# Fitting a minibinder to a bacterial phosphatase domain

The binder covers a patch of helices and neighboring loops on its target, a bacterial phosphotyrosine protein phosphatase I domain-containing protein. This surface mixes nonpolar side chains, exposed backbone and a few charges.

Target sequence: MKNRYYVLFLCTANSARSLMGEALVNAMAVERLRAFSAGSHPAGQVHPVTAQVLERAGLPTTNLRSKSWEEFAHSSARKMDLIITVCDQAAGEACPTWPGHPVRVHWSIPDPARVDGTPEQIQEAFTAALKTLQQRISQLLALPLETLDSVAAKSCIEQLGQKREPSTNPLPCP

Starting binder, 64 residues: SRIMATIRRKVRSLFKRLAGKKSDREIYEHAFKFFKYNLDVNGVNVSAYSDAELRRMLDRLLAQ

Co-folded model of the target and the binder:
Amino acid sequence: MKNRYYVLFLCTANSARSLMGEALVNAMAVERLRAFSAGSHPAGQVHPVTAQVLERAGLPTTNLRSKSWEEFAHSSARKMDLIITVCDQAAGEACPTWPGHPVRVHWSIPDPARVDGTPEQIQEAFTAALKTLQQRISQLLALPLETLDSVAAKSCIEQLGQKREPSTNPLPCP
Amino acid sequence: SRIMATIRRKVRSLFKRLAGKKSDREIYEHAFKFFKYNLDVNGVNVSAYSDAELRRMLDRLLAQ
């Protein structure tokens, strides 16, 4: 029986960006992909503004939880096909050995929780993070994820999260 | 349009995710908010339309 394509979004706190990624994938592609999220140092709760912007976008929040990446690292854990780090701190941390052979990529996204300002400016920062993730996930879904080899997948998926700059030797993407 | 076809698939995915977990009315309201969000992300000026117009657009989209 063919499994869905499993995606794990990682961030330090697992309270904003990584939860947004989980919510978006599970809404946009329920039959094709299944997404999860975790943190290296979880806050233990969903940030209130994360919940607000997801609810305004019509995205379910009831199963979202801030939790440790250790839940995905033990030998009997569900094997991920793809791991996306969405904050620079988590990308630089010594991570567990993940079961299976997940493709590991980094999508740098500014931390909306570090924005100082009015409540409106904070809401705008969270909304911008959600829109950025929506756009990157839409591009991810256009890839033939189930058939890409690991080298091509890493190159194509990583590029979705980077600034557009000329590359001397980009790997081909379909 | 290709944008609208893409939005239709995403909204239908949300219906499937929520089926059996929420009432049809609750699912429709989630879908309506998600529809507006996807229009906005794709550069459509949502504020140029009334909610009634947007609901008719969604209903036509889902009937396809």

The binder's first helix lies mainly along target residues Asn26 to Glu31. Its second spans target Ala57 to Leu59 and the target helix bearing Leu130, Lys131 and Gln134.

All structures and binding outcomes here are computed, and none is measured in an experiment. Each mutant is made from the incumbent, the best binder so far, and compared with it.

## 1. L18A/D40Q

Binder Leu18 rests on target Pro60, and binder Asp40 forms a salt bridge with target Lys131. What do alanine and glutamine do in their places?

Prediction: Computed binding goes down sharply, and no reliable bound structure emerges. A shorter side chain and a lost charge could each be responsible.

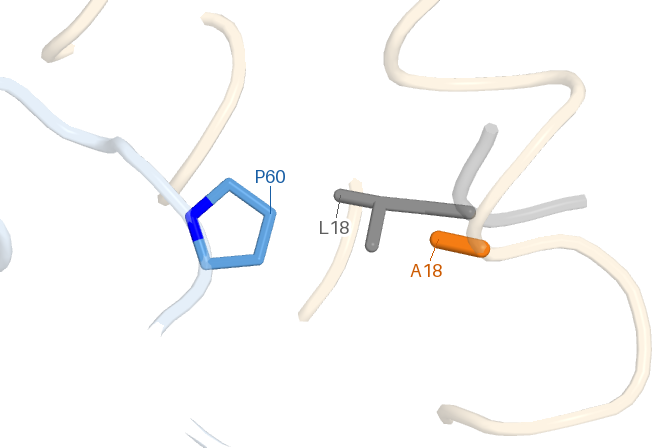
L18A beside target Pro60, with the old side chain gray, the new one orange and the target blue. Here and below, any dashes link polar atoms that lie close in one sampled model; a bond that most other predictions lack is treated as absent in the text.

## 2. K33L/Y37V

Binder Lys33 touches target Gly58. Binder Tyr37 lies against target Ala57, Leu130, Lys131 and Gln134, hydrogen bonding to the Leu130 backbone. How do leucine and valine compare?

Prediction: The mutant comes out far behind in the prediction, with its placement uncertain. Valine probably cannot span the surface the ring covers, but either mutation might cause the loss.

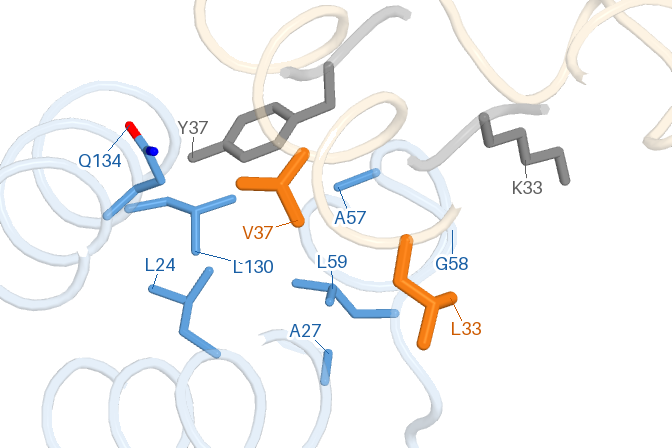
K33L/Y37V near target Ala57, Gly58, Leu130 and Gln134.

## 3. F34Y

Binder Phe34, on the second helix, contacts target Leu59 and shares a backbone hydrogen bond with target Ala57. What follows from adding a hydroxyl?

Prediction: Predicted affinity falls steeply. Tyrosine keeps both contacts, but binder Tyr37 loses its hydrogen bond, binder Val41 shifts from target Gln134 to Lys131, and binder Arg17 approaches the like-charged target Arg34. The hydroxyl may fit poorly in nonpolar surroundings and nudge the whole binder.

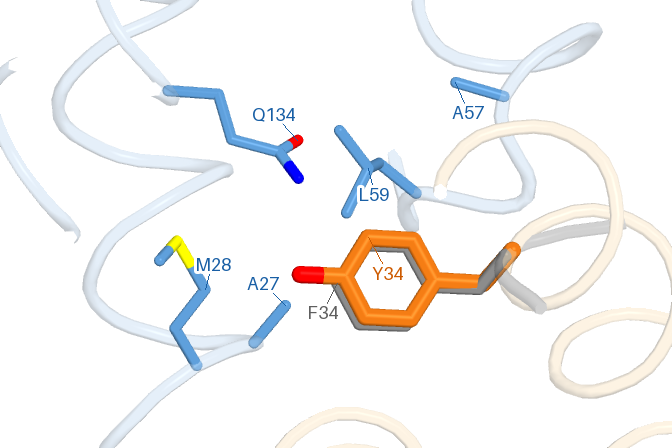
F34Y among target Ala27, Met28, Ala57 and Leu59.

## 4. K33Q/V41D

Binder Lys33 meets target Gly58, while binder Val41 meets target Gln134. What happens when the first loses a charge and the second gains one?

Prediction: The pair is predicted to be strongly deleterious and yields no dependable complex. Partly burying aspartate's charge could be costly, though its effect is not isolated.

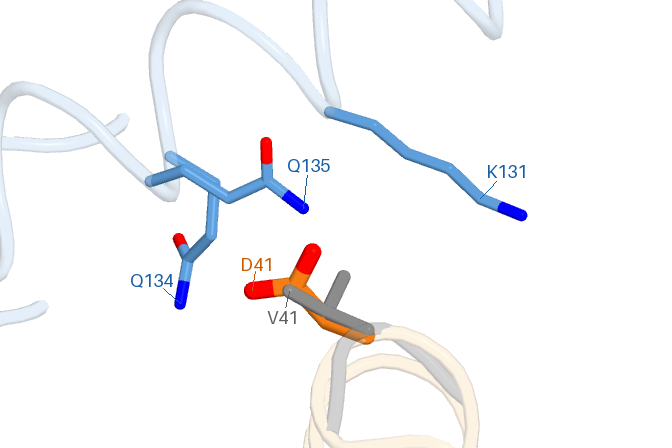
V41D overlaid on the incumbent's pose, near target Lys131, Gln134 and Gln135.

## 5. S13T

Binder Ser13, on the first helix, touches target Met28 and hydrogen bonds to the backbone of target Ala27, Ala29 and Val30. How does threonine fare?

Prediction: Computed binding drops a long way, and the binder cannot be placed with confidence. Threonine retains a hydroxyl, so its extra methyl group probably crowds the target backbone.

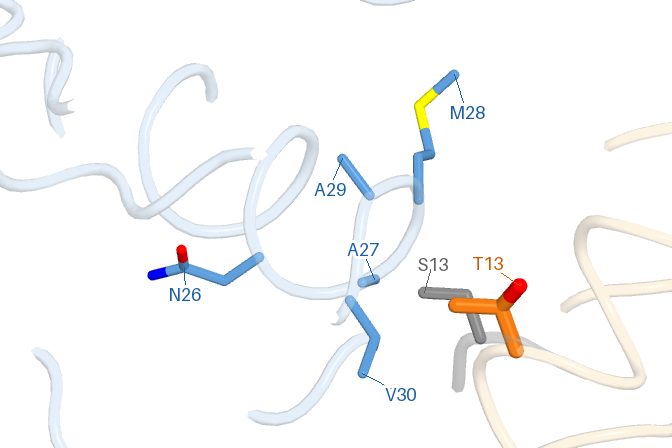
S13T beside target residues Asn26 through Val30.

## 6. K33L

Binder Lys33 lies against Gly58 in a target loop. What does leucine do on its own?

Prediction: Predicted affinity falls heavily, leaving no trustworthy contacts to inspect. The site may prefer a polar tip that can face water. K33L alone could therefore account for mutant 2, which leaves Y37V unjudged.

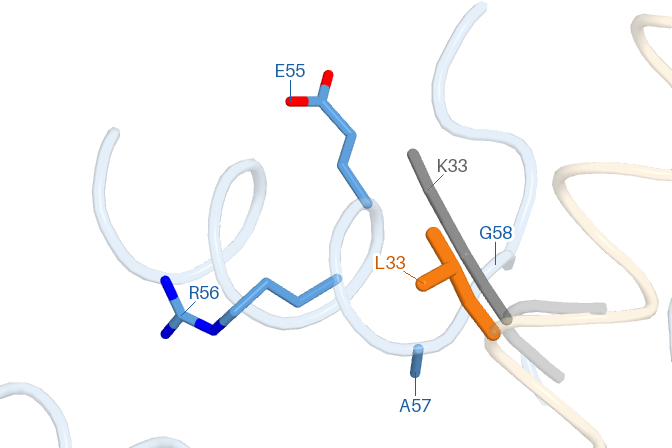
K33L overlaid on the incumbent's pose, beside target Glu55 through Gly58.

## 7. F34L

The ring of binder Phe34 sits against target Leu59. What is the effect of a smaller nonpolar side chain?

Prediction: Leucine is predicted to be highly deleterious, and the binding mode is unresolved. Together with F34Y, this suggests a site that needs both the ring's shape and its nonpolar edge.

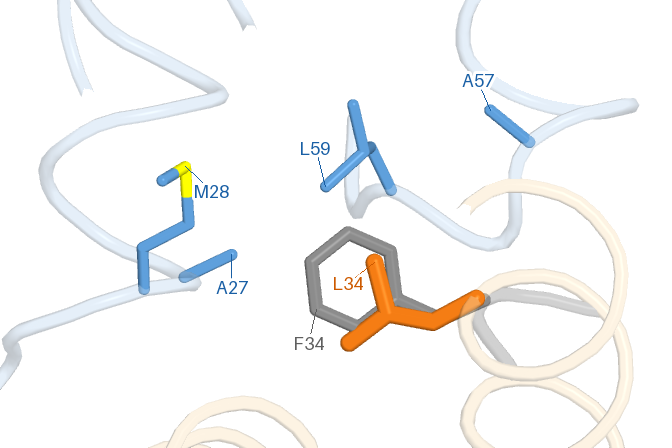
F34L overlaid on the incumbent's pose, near target Ala27, Ala57 and Leu59.

## 8. R17P

Binder Arg17, on the first helix, contacts target Asn26 and Val30. What changes with proline?

Prediction: Computed binding goes down. Proline keeps only the Val30 contact. Binder Ser13 loses its hydrogen bonds to target Ala29 and Val30, and binder Leu14 loses its backbone bond to target Ala27. Lacking an amide hydrogen, proline probably distorts the helix.

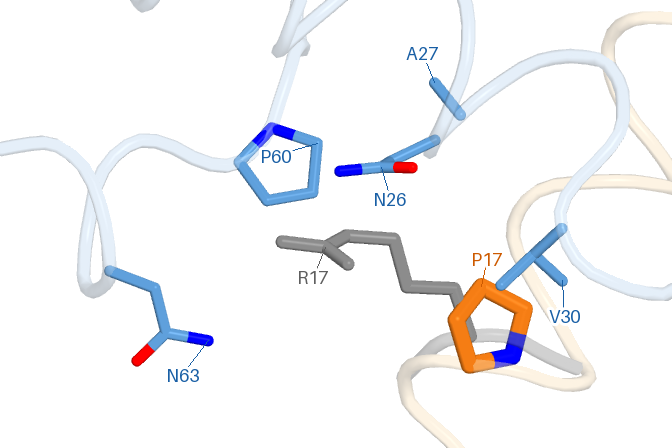
R17P near target Asn26, Val30 and Pro60.

## 9. K33V

The incumbent is still the starting design, with its Lys33 against target Gly58. How does valine perform there?

Prediction: Valine lands far behind in the prediction, without a credible docked structure. Like leucine it lacks a polar tip, and its branching next to the backbone may also weaken the helix.

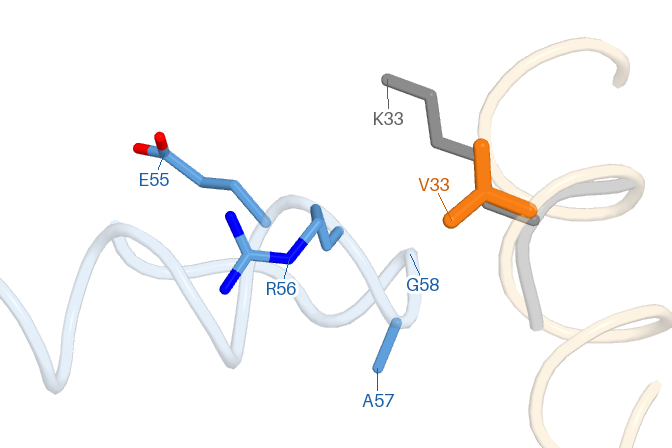
K33V overlaid on the incumbent's pose, beside target Glu55 through Gly58.

## 10. R17Y

Binder Arg17 reaches across target Asn26 and Val30. What does an aromatic side chain do here?

Prediction: Predicted affinity rises, and R17Y joins the incumbent. Tyrosine keeps both contacts and adds target Pro60, so its flat ring plausibly bridges the two target loops. The gain comes even though binder Leu14 loses touch with Pro60 and binder Tyr37 loses its hydrogen bond to target Leu130.

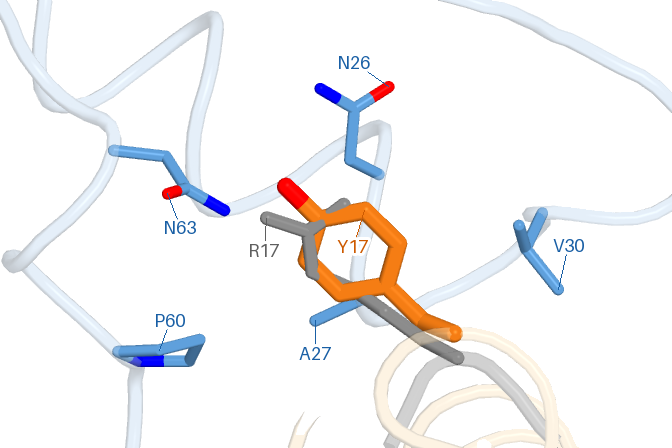
R17Y near target Asn26, Val30 and Pro60.

## 11. K33Q

Binder Lys33 still touches target Gly58 in the new incumbent. What comes of substituting glutamine?

Prediction: The mutation is predicted to be neutral, and lysine stays. Glutamine only grazes target Arg56, Ala57 and Gly58, so a long polar side chain may suffice without a charge. That casts suspicion on V41D in mutant 4, although binder Tyr17 could be cushioning the change here.

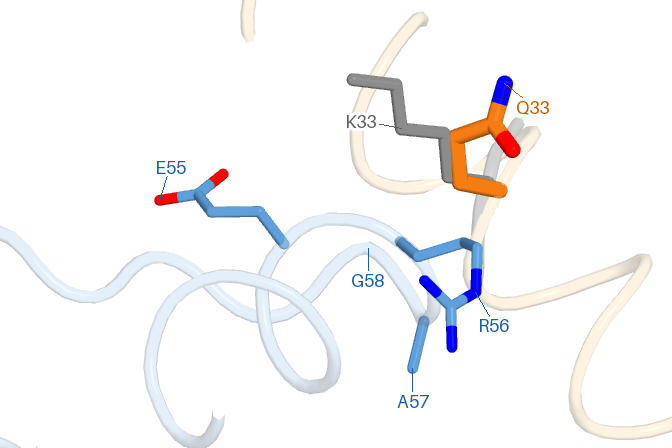
K33Q beside target Glu55 through Gly58.

## 12. S13F/K16Y

Binder Ser13 hydrogen bonds to the backbone around target Ala29, and binder Lys16 forms a salt bridge with target Glu31. What if both become aromatic?

Prediction: Computed binding plunges, and no convincing complex forms in the model. Phenylalanine probably overfills a site that disfavors even threonine, but removing lysine's charge may contribute too.

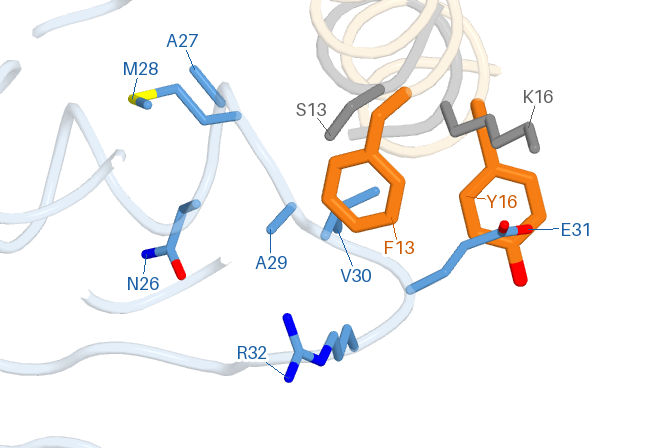
S13F/K16Y overlaid on the incumbent's pose, along target Asn26 through Arg32.

## 13. K10F

Binder Lys10, on the first helix, leans on target Met28. How does phenylalanine compare?

Prediction: This mutant comes out ahead in the prediction and becomes the incumbent. The ring keeps Met28 and also reaches target Leu141. These nonpolar neighbors probably suit it better than they suit a charged lysine.

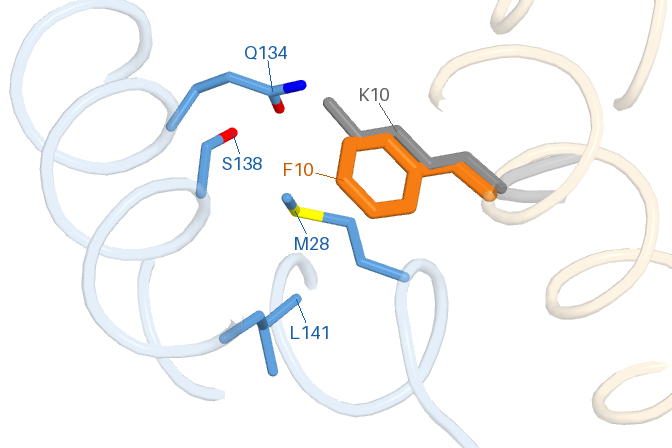
K10F near target Met28, Ser138 and Leu141.

## 14. Y37I/V41N

Binder Tyr37 now covers target Ala57, Leu130 and Gln134, and binder Val41 touches target Lys131. What results from isoleucine and asparagine?

Prediction: There is a large fall in predicted affinity, with no well-defined bound arrangement. Isoleucine may cover the patch poorly, or asparagine may spoil a nonpolar contact; the pair cannot distinguish these.

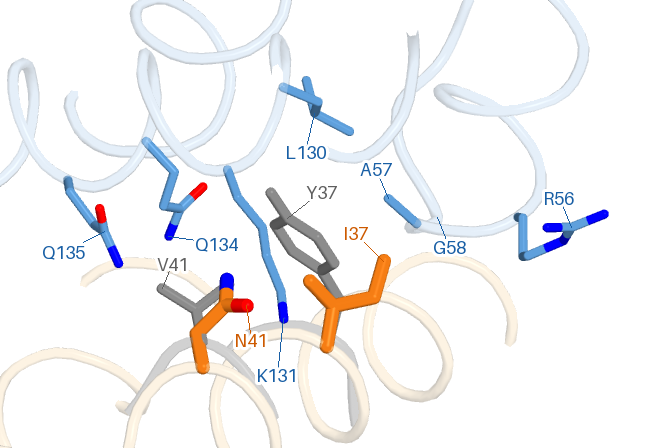
Y37I/V41N overlaid on the incumbent's pose, near target Ala57, Leu130, Lys131 and Gln134.

## 15. F10Y/Y37F

Binder Phe10 contacts target Met28 and Leu141, while binder Tyr37 contacts target Ala57, Leu130 and Gln134. What happens when one ring gains a hydroxyl and the other loses one?

Prediction: Computed binding goes up, and both mutations are carried forward. Binder Tyr10 keeps its neighbors and hydrogen bonds to target Ser138. Binder Phe37 adds target Lys131 to its contacts, and binder Val41 gains target Gln135. The new hydrogen bond, closer packing or both could explain the gain.

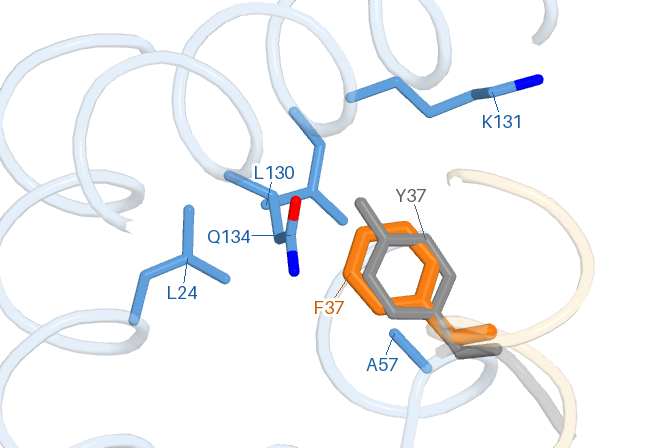
Y37F among target Ala57, Leu130, Lys131 and Gln134.

## 16. F34M/V41E

Binder Phe34 nestles against target Ala27 and Leu59, and binder Val41 against target Lys131, Gln134 and Gln135. How do methionine and glutamate fare?

Prediction: Together they are predicted to be severely deleterious, and the binder's position is unclear. Losing the ring is a plausible cause, given F34L, but an acid at binder position 41 also features in mutant 4.

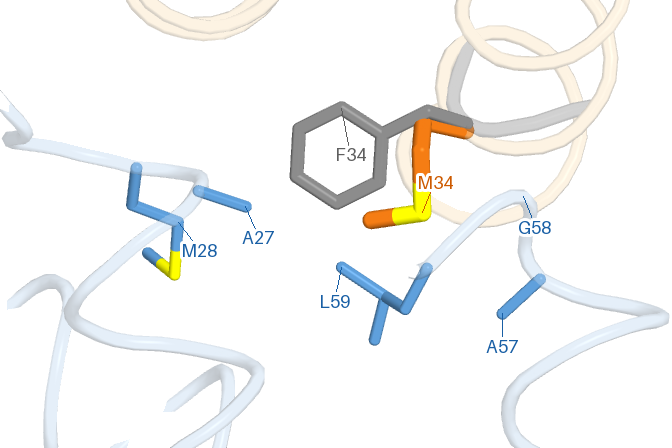
F34M overlaid on the incumbent's pose, near target Ala27, Ala57 and Leu59.

## 17. L14M/F37L

Binder Leu14 touches target Ala27 and shares a backbone hydrogen bond with it. Binder Phe37 spans target Ala57, Leu130, Lys131 and Gln134. What do methionine and leucine change?

Prediction: Predicted affinity holds about level, so the incumbent stands. Binder Met14 keeps the Ala27 interactions and adds target Leu59 and Pro60, while binder Leu37 retains only Ala57 and Leu130. Binder Tyr17 also gains target Ala27, and binder Lys33 gains target Arg56 and Ala57. Gains may offset losses, or each mutation may matter little.

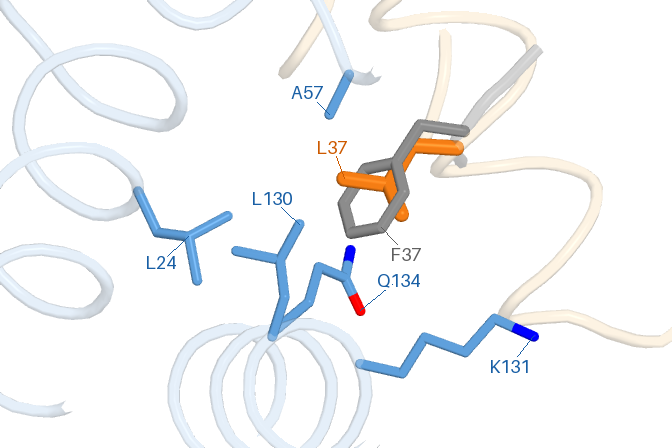
F37L among target Ala57, Leu130, Lys131 and Gln134.

## What the predictions favor

The best design of the series is mutant 15, which differs from the start by K10Y/R17Y/Y37F. It comes out far ahead of the start in the prediction, with a confidently modelled interface.

Final sequence: SRIMATIRRYVRSLFKYLAGKKSDREIYEHAFKFFKFNLDVNGVNVSAYSDAELRRMLDRLLAQ

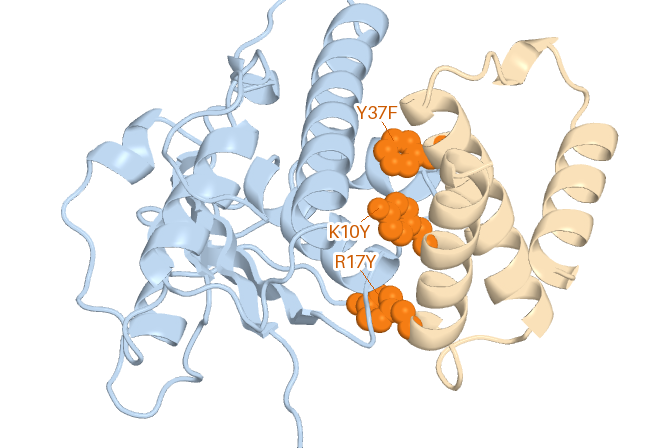
The whole final complex, with the target pale blue, the binder pale orange and the K10Y/R17Y/Y37F side chains as orange spheres.

On the binder's first helix, the predictions favor a small serine flanked by aromatic rings. Ser13 hydrogen bonds to the target backbone from Ala27 to Val30. A ring at position 10 covers target Met28 and Leu141, with tyrosine also bonding to target Ser138, and binder Tyr17 links target Asn26, Val30 and Pro60.

On the second helix, they favor Phe34 against target Ala27 and Leu59, and a long polar residue at position 33 beside target Gly58. Binder position 37 appears to suit a sizeable hydrophobic group over target Ala57 and Leu130, though it is never varied alone. The best design also retains Leu18, Val41 and the salt bridges from its Lys16 and Asp40 to target Glu31 and Lys131, all probed only in double mutants.

The predictions disfavor extra bulk at binder position 13, proline at 17, leucine or valine at 33, and tyrosine or leucine at 34. With less certainty, they also argue against valine or isoleucine at 37 and against asparagine or an acid at 41.